# A nanobody against a DUF721 domain-containing protein

The starting design was a nanobody (VHH) set against a largely helical patch on a DUF721 domain-containing protein from a Candidatus Saccharibacteria bacterium. All structures and binding outcomes here were computed, and none came from an assay.

Target sequence: MQSLQDIMGNRNFDEPVEVTVIKDFVRKQFQMDVGVYLQTHSITITTPSSGLAGSLRPLLHKLKKELKTEKKLFIRIG

Starting nanobody: QVQLVESGGGVVQTGDSLMLSCTVSGHISSDYYAGWFRQTPRKQREFVAAITSSLGLTIYGNSVKGRFTVSRDNAKNMVYLRMNSLKPEDTAVYFCAVLRDGPPLSRPAENYDYWGQGTQVTVSS

Computed backbone of the complex, before any changes:
Amino acid sequence: MQSLQDIMGNRNFDEPVEVTVIKDFVRKQFQMDVGVYLQTHSITITTPSSGLAGSLRPLLHKLKKELKTEKKLFIRIG
Amino acid sequence: QVQLVESGGGVVQTGDSLMLSCTVSGHISSDYYAGWFRQTPRKQREFVAAITSSLGLTIYGNSVKGRFTVSRDNAKNMVYLRMNSLKPEDTAVYFCAVLRDGPPLSRPAENYDYWGQGTQVTVSS
Repeated sequence: MQSLQDIMGNRNFDEPVEVTVIKDFVRKQFQMDVGVYLQTHSITITTPSSGLAGSLRPLLHKLKKELKTEKKLFIRIG
Repeated sequence: QVQLVESGGGVVQTGDSLMLSCTVSGHISSDYYAGWFRQTPRKQREFVAAITSSLGLTIYGNSVKGRFTVSRDNAKNMVYLRMNSLKPEDTAVYFCAVLRDGPPLSRPAENYDYWGQGTQVTVSS
């Protein structure tokens, strides 16, 4: 039987790899934070900055390829 | 033919920082993916870090995450590993490796096509 500490600790600190990789990339390249949300068939990147969104949108196809993901990538301002 | 030459290894103290360099030369386009691995006498070669080509996406081995940073300079065809907060367990021969056509951010050593000869890093107490 799994311990309560194992279950709660893992859930609190386990980010999917794609979320961490995308956040780290944006922070390194643009010195900005984004939200990243995984759904069954999509990854949504959120930012209040229309400038950052405009800079990221042309990179999405390459980001999808370099993540090796079948999910569609979207950007939302907010 | 592709050649990889690591440099920057040496003997340092616990808590020190060190930066390794890997010069990538020969008949290769800029589209390669790079990785760093390390080897101790008692263990199999351990994955340390990987970096993609255009966007520079990175992943790290658990034992080095937060302390090591992989980066690259495509104009110079160089790959770097900055190692901070070094510990005695980081003592190893460090290898850079290149993967031309294959999965990005690859952890298994067998996926990498070309290897350097390695550079020794020794961390004293």

Residues are numbered sequentially along each chain, without an antibody numbering scheme.

CDR2 made most of the starting contacts. Its Leu55 and Leu57 lay across the target's Val21, Phe25, Lys62, Leu63, Glu66 and Leu67, while its Thr52, Ser53 and the Ser54 backbone hydrogen-bonded to target Glu66. The binder's Gly56 backbone bonded to target Lys28, and Pro104 of CDR3 rested against target Glu66 and Lys68.

Each design below was made from, and compared with, the best one so far, called the template. Swaps always refer to the binder.

## CDR2 and the target's Glu66

The first design, p.Ser54Asp/p.Leu55Asn, was predicted to destabilize the complex severely. No reliable pose emerged. Asp54 probably brought a negative charge too near target Glu66, while polar Asn55 was a poor substitute for a leucine covering target Phe25 and Leu63.

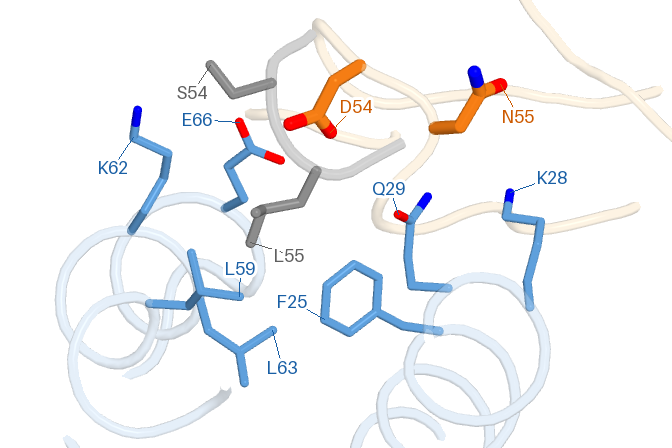
p.Ser54Asp/p.Leu55Asn overlaid on the template's pose near target Phe25 and Glu66, with old side chains gray, new ones orange and target residues blue. Here and below, any dashes link polar atoms that lie close in one sampled model; the text goes by what most predictions agree on, which may be fewer bonds.

In the model, p.Ser53Pro/p.Ser54Ile made the binder stickier toward the target. Pro53 gave up a hydrogen bond to target Glu66, but Ile54 kept its backbone bond and added packing against that residue. The binder's Tyr33 also gained a bond to the Glu66 backbone. Nonpolar cover for the glutamate's stem, perhaps with a stiffer loop, may have outweighed the loss. This became the template.

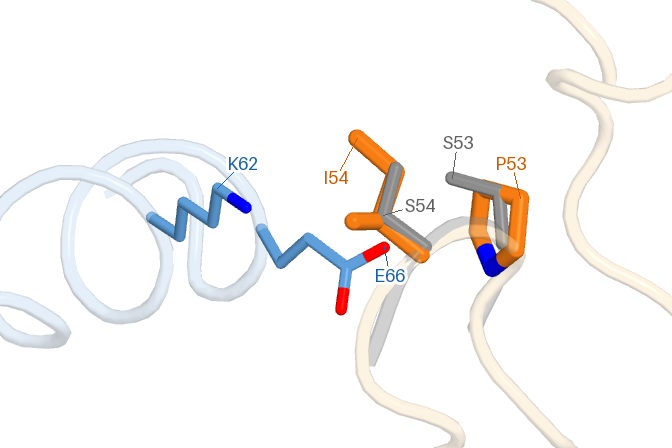
p.Ser53Pro/p.Ser54Ile beside target Lys62 and Glu66, with the old binder overlaid on the new pose.

For predicted binding, p.Ile54Pro/p.Leu57Glu was very harmful. The binder could not be placed with confidence. Glu57 would have put a charge against the target's nonpolar Val21, Phe25, Leu63 and Leu67, and a second consecutive proline may have distorted the loop.

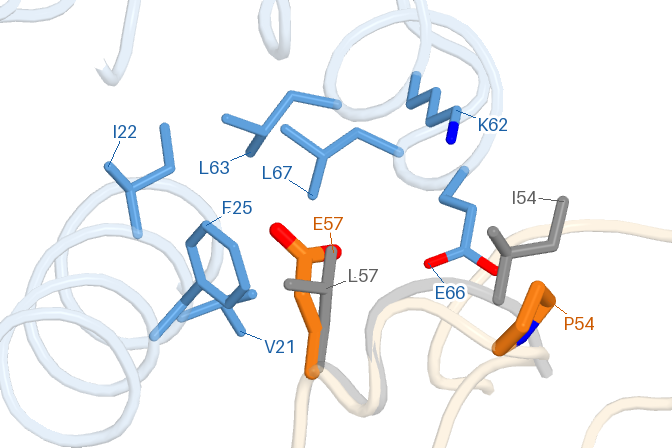
p.Ile54Pro/p.Leu57Glu overlaid on the template's pose near target Val21, Phe25 and Glu66.

## Around the target's Lys68

My read on p.Tyr33Asp/p.Pro104Leu was a probable gain in predicted affinity. In CDR1, Tyr33 had leaned on target Lys68 and bonded to the Glu66 backbone; Asp33 instead formed a salt bridge with Lys68. Leu104 kept proline's contact with target Leu67 and traded Lys68 for Val17. Both swaps suited their neighbors chemically, so neither could claim the gain alone, and both were carried forward.

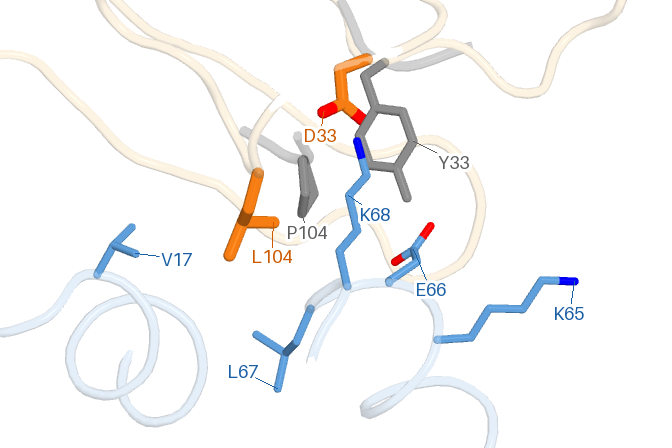
p.Tyr33Asp/p.Pro104Leu with target Val17, Leu67 and Lys68.

## The nonpolar face at Phe25

If tested, p.Leu55Tyr/p.Leu57Phe would be expected to finish far behind the template. Tyr55 retained leucine's partners, but Phe57 lost target Leu67, and the binder's Gly102 lost a backbone bond to target Lys68. New contacts with target Lys65 and Glu18 did not compensate. The rings may have fitted less snugly than the leucines.

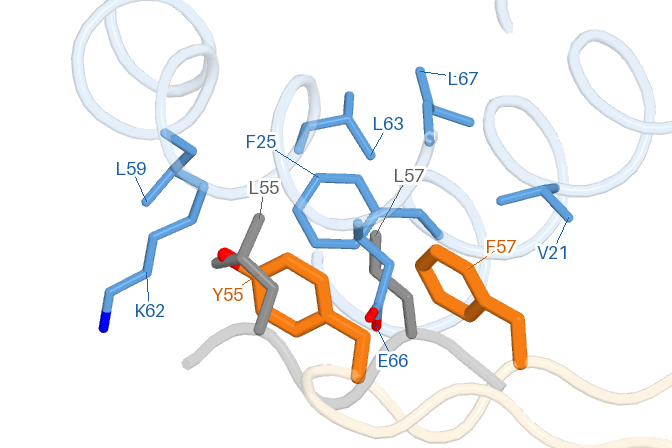
p.Leu55Tyr/p.Leu57Phe against target Val21, Phe25, Leu63 and Leu67.

## CDR3 away from the target

After p.Leu99Gly/p.Asp101Ser, the computed affinity was higher. Neither position touched the target steadily before or after, and the binder's Gly102 lost its bond to target Lys68, so the contacts did not explain the gain. A change in loop shape or charge was one possibility. This design became the template.

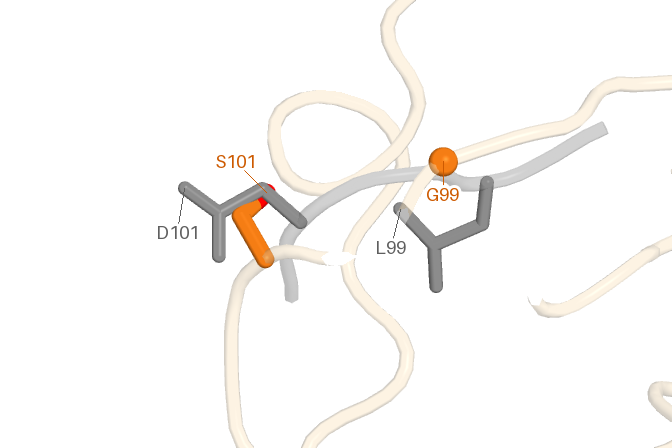
p.Leu99Gly/p.Asp101Ser, with no target residue near enough to be drawn.

## CDR2 and its CDR3 neighbors

The pair p.Pro53Asp/p.Leu57Phe was predicted to destabilize the complex greatly. No dependable pose was found. Pro53 had only grazed target Glu66, but an aspartate there risked repulsion, and phenylalanine again displaced a well-packed leucine.

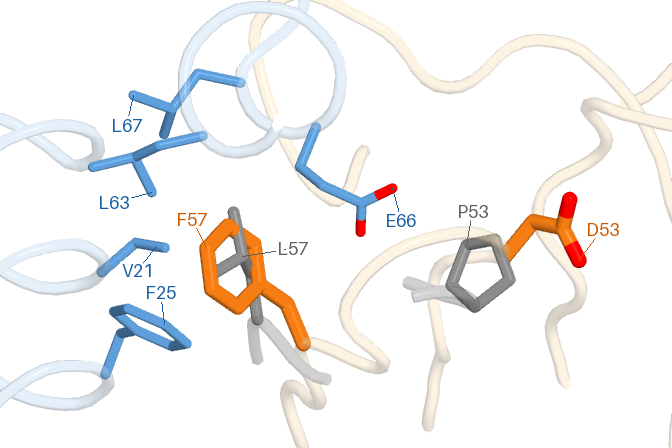
p.Pro53Asp/p.Leu57Phe near target Phe25, Leu63 and Glu66.

With p.Thr52Val/p.Ile54Ala, the modelled binder was far less sticky. It found no convincing placement. Valine resembles threonine in shape but lacks the hydroxyl for bonding to target Glu66, and alanine offered little to replace isoleucine's packing on target Lys62 and Glu66.

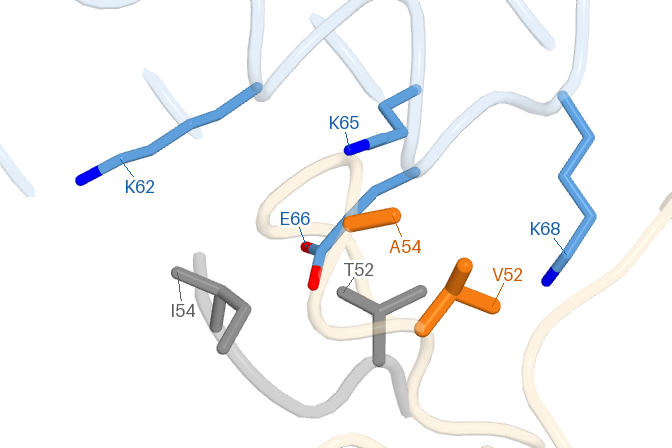
p.Thr52Val/p.Ile54Ala overlaid on the template's pose near target Lys62 and Glu66.

For computed binding, p.Pro53Thr/p.Pro103Trp was harmful. Thr53 gained a backbone bond to target Glu66, but Trp103 found no steady partner where proline had brushed target Lys68. The binder's Asp33 lost its salt bridge and sat near the like-charged Glu66, a plausible cost.

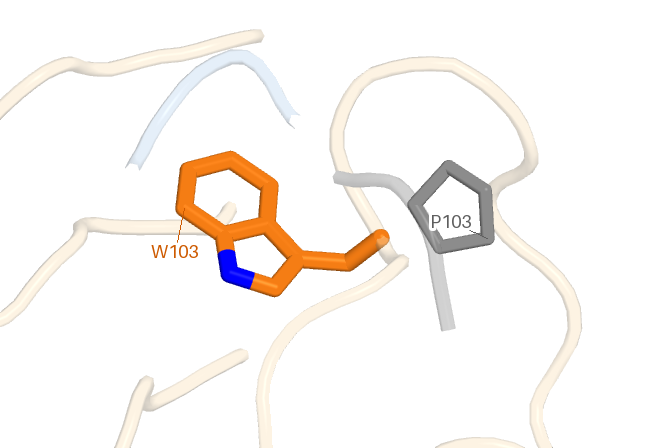
p.Pro103Trp, with the old binder overlaid on the new pose and no target residue close enough to show.

I read p.Gly102Lys/p.Leu104Ile as probably making no real difference to predicted affinity. Lys102 grazed target Lys68 as glycine had. Leu104 by now only brushed target Leu67 and Lys68, and Ile104 was similarly loose beside Glu66. Such marginal contacts apparently left room for variation, and the template stayed.

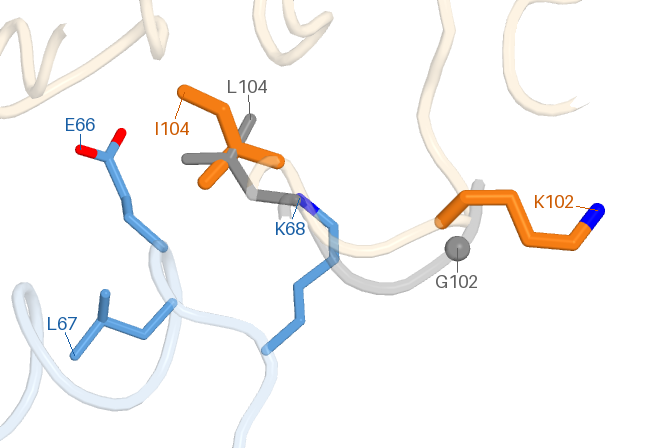
p.Gly102Lys/p.Leu104Ile beside target Glu66, Leu67 and Lys68.

In a test, p.Leu57Val/p.Leu104Val would be expected to trail the template. The shorter Val57 still reached target Val21 and Phe25 but lost Leu63, Glu66 and Leu67. Val104 gained packing on target Glu18 and a backbone bond to Leu67, and the binder's Lys65 paired with target Asp24. These additions evidently did not make up for the reduced reach.

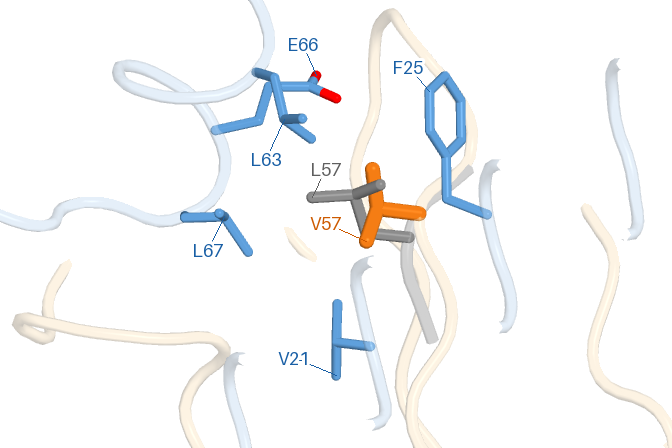
p.Leu57Val facing target Val21, Phe25, Leu63 and Leu67.

After p.Leu57Phe/p.Leu105Arg, predicted affinity was much lower. Phe57 kept all of leucine's partners, but the pose shifted. Arg105 made no steady contact where leucine had skimmed target Val17, and the binder's Ile59 lost its packing on that valine. Keeping the same partners did not guarantee the same fit.

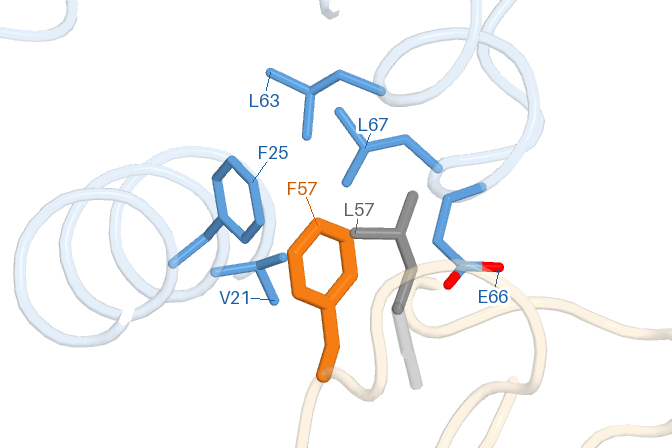
p.Leu57Phe among target Val21, Phe25, Leu63 and Leu67.

The swaps p.Thr52Ser/p.Leu55Thr were computed to destabilize the complex sharply. The pose became uncertain. Serine kept a hydroxyl for target Glu66 but lacked threonine's methyl group, while Thr55 was probably too short and polar to span target Phe25, Lys62 and Leu63.

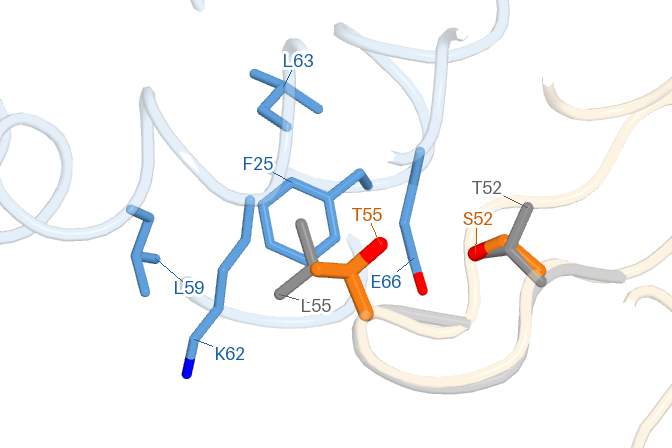
p.Thr52Ser/p.Leu55Thr overlaid on the template's pose near target Phe25, Leu63 and Glu66.

Modelling made p.Leu55Glu/p.Gly102Asn much less sticky toward the target. No trustworthy pose resulted. Position 102 had hardly touched the target and had accepted lysine, so suspicion fell on Glu55, which would have put a negative charge beside target Phe25, Leu63 and Glu66.

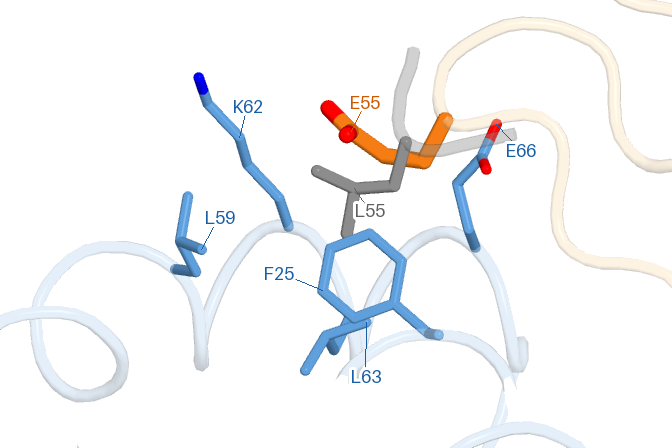
p.Leu55Glu near target Phe25, Leu63 and Glu66.

## The edge at the target's Val17

For predicted binding, p.Leu57Phe/p.Ile59Trp was strongly detrimental. The model could not settle on a pose. Ile59 of CDR2 had rested on target Val17, and two large rings may have crowded this stretch of the interface.

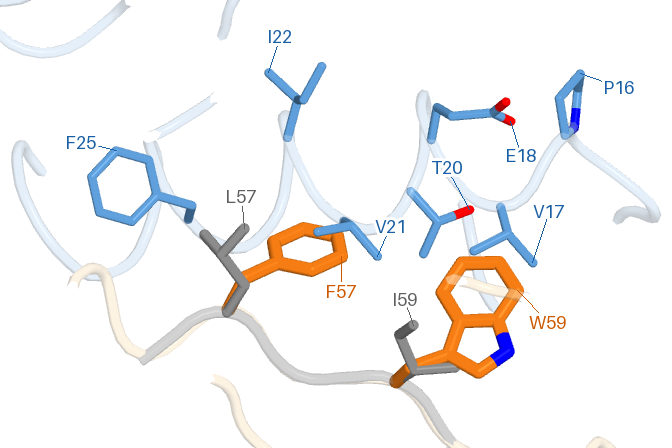
p.Leu57Phe/p.Ile59Trp overlaid on the template's pose near target Val17, Val21 and Phe25.

My reading of p.Thr52Lys/p.Ile59Tyr was a probable large loss in computed affinity. Tyr59 still touched target Val17. Lys52 packed on target Glu66 but, despite its opposite charge, formed no salt bridge and lost threonine's hydrogen bond. The binder's Asp33 also parted from target Lys68, and its Leu55 stopped packing on Glu66, suggesting wider disruption.

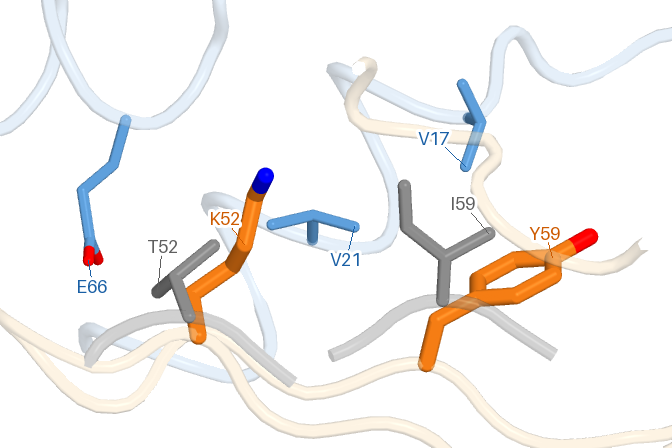
p.Thr52Lys/p.Ile59Tyr with target Val17, Val21 and Glu66.

Put to a test, p.Thr52Met/p.Leu105Arg would be expected to fall well behind the template. Arg105 gained a salt bridge with target Glu18, but Met52 touched target Glu66 without hydrogen-bonding to it, and the binder's Ile59 left target Val17. The peripheral charge pair seemed a poor exchange for those contacts.

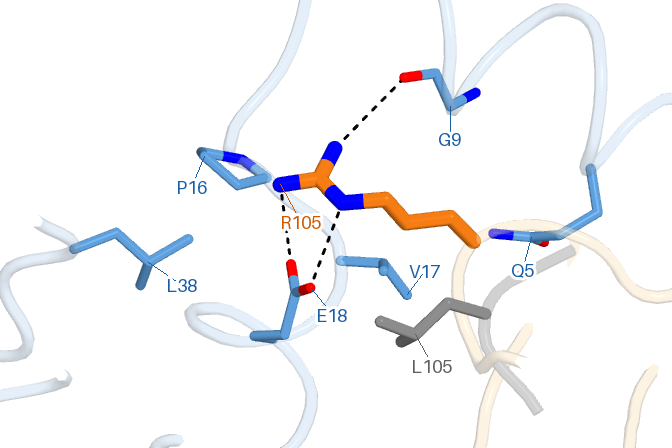
p.Leu105Arg near target Val17 and Glu18, with the old binder overlaid on the new pose.

## What the target wants from a binder

The best design combined p.Tyr33Asp/p.Ser53Pro/p.Ser54Ile/p.Leu99Gly/p.Asp101Ser/p.Pro104Leu. Its predicted binding was far better than that of the starting design, although its interface was modelled with only moderate confidence.

Final nanobody: QVQLVESGGGVVQTGDSLMLSCTVSGHISSDYDAGWFRQTPRKQREFVAAITPILGLTIYGNSVKGRFTVSRDNAKNMVYLRMNSLKPEDTAVYFCAVGRSGPLLSRPAENYDYWGQGTQVTVSS

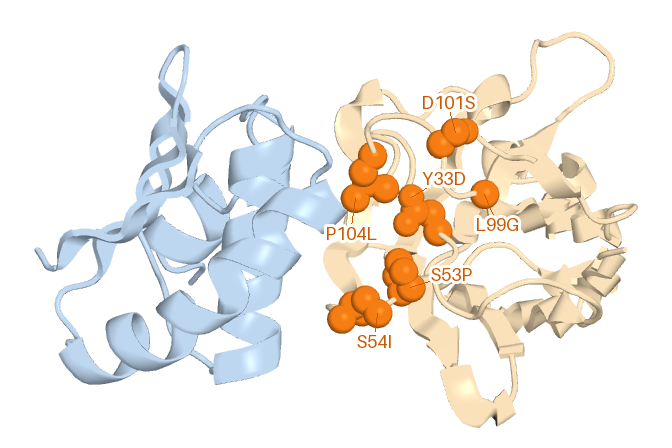
The whole final complex, with the target pale blue, the binder pale orange and side chains that differ from the start shown as orange spheres.

Because swaps always came in pairs, preferences at single positions remain inferences. The predictions favor an interface carried by CDR2, with leucines at binder positions 55 and 57 covering the target's Val21, Phe25, Leu63 and Leu67. Around target Glu66, they favor Thr52 for its hydrogen bond and Ile54 for nonpolar packing, supported by Pro53. At the edges, they favor Asp33 opposite target Lys68 and Ile59 on target Val17. CDR3 contributed little direct contact to the final pose, though Gly99, Ser101 and Leu104 arrived with predicted gains.

The predictions argue against acidic residues at binder positions 53 to 55, near target Glu66, and against smaller, polar or aromatic replacements for the two CDR2 leucines. Every design that replaced Thr52, or put an aromatic ring at position 59 or an arginine at 105, also had much weaker predicted binding.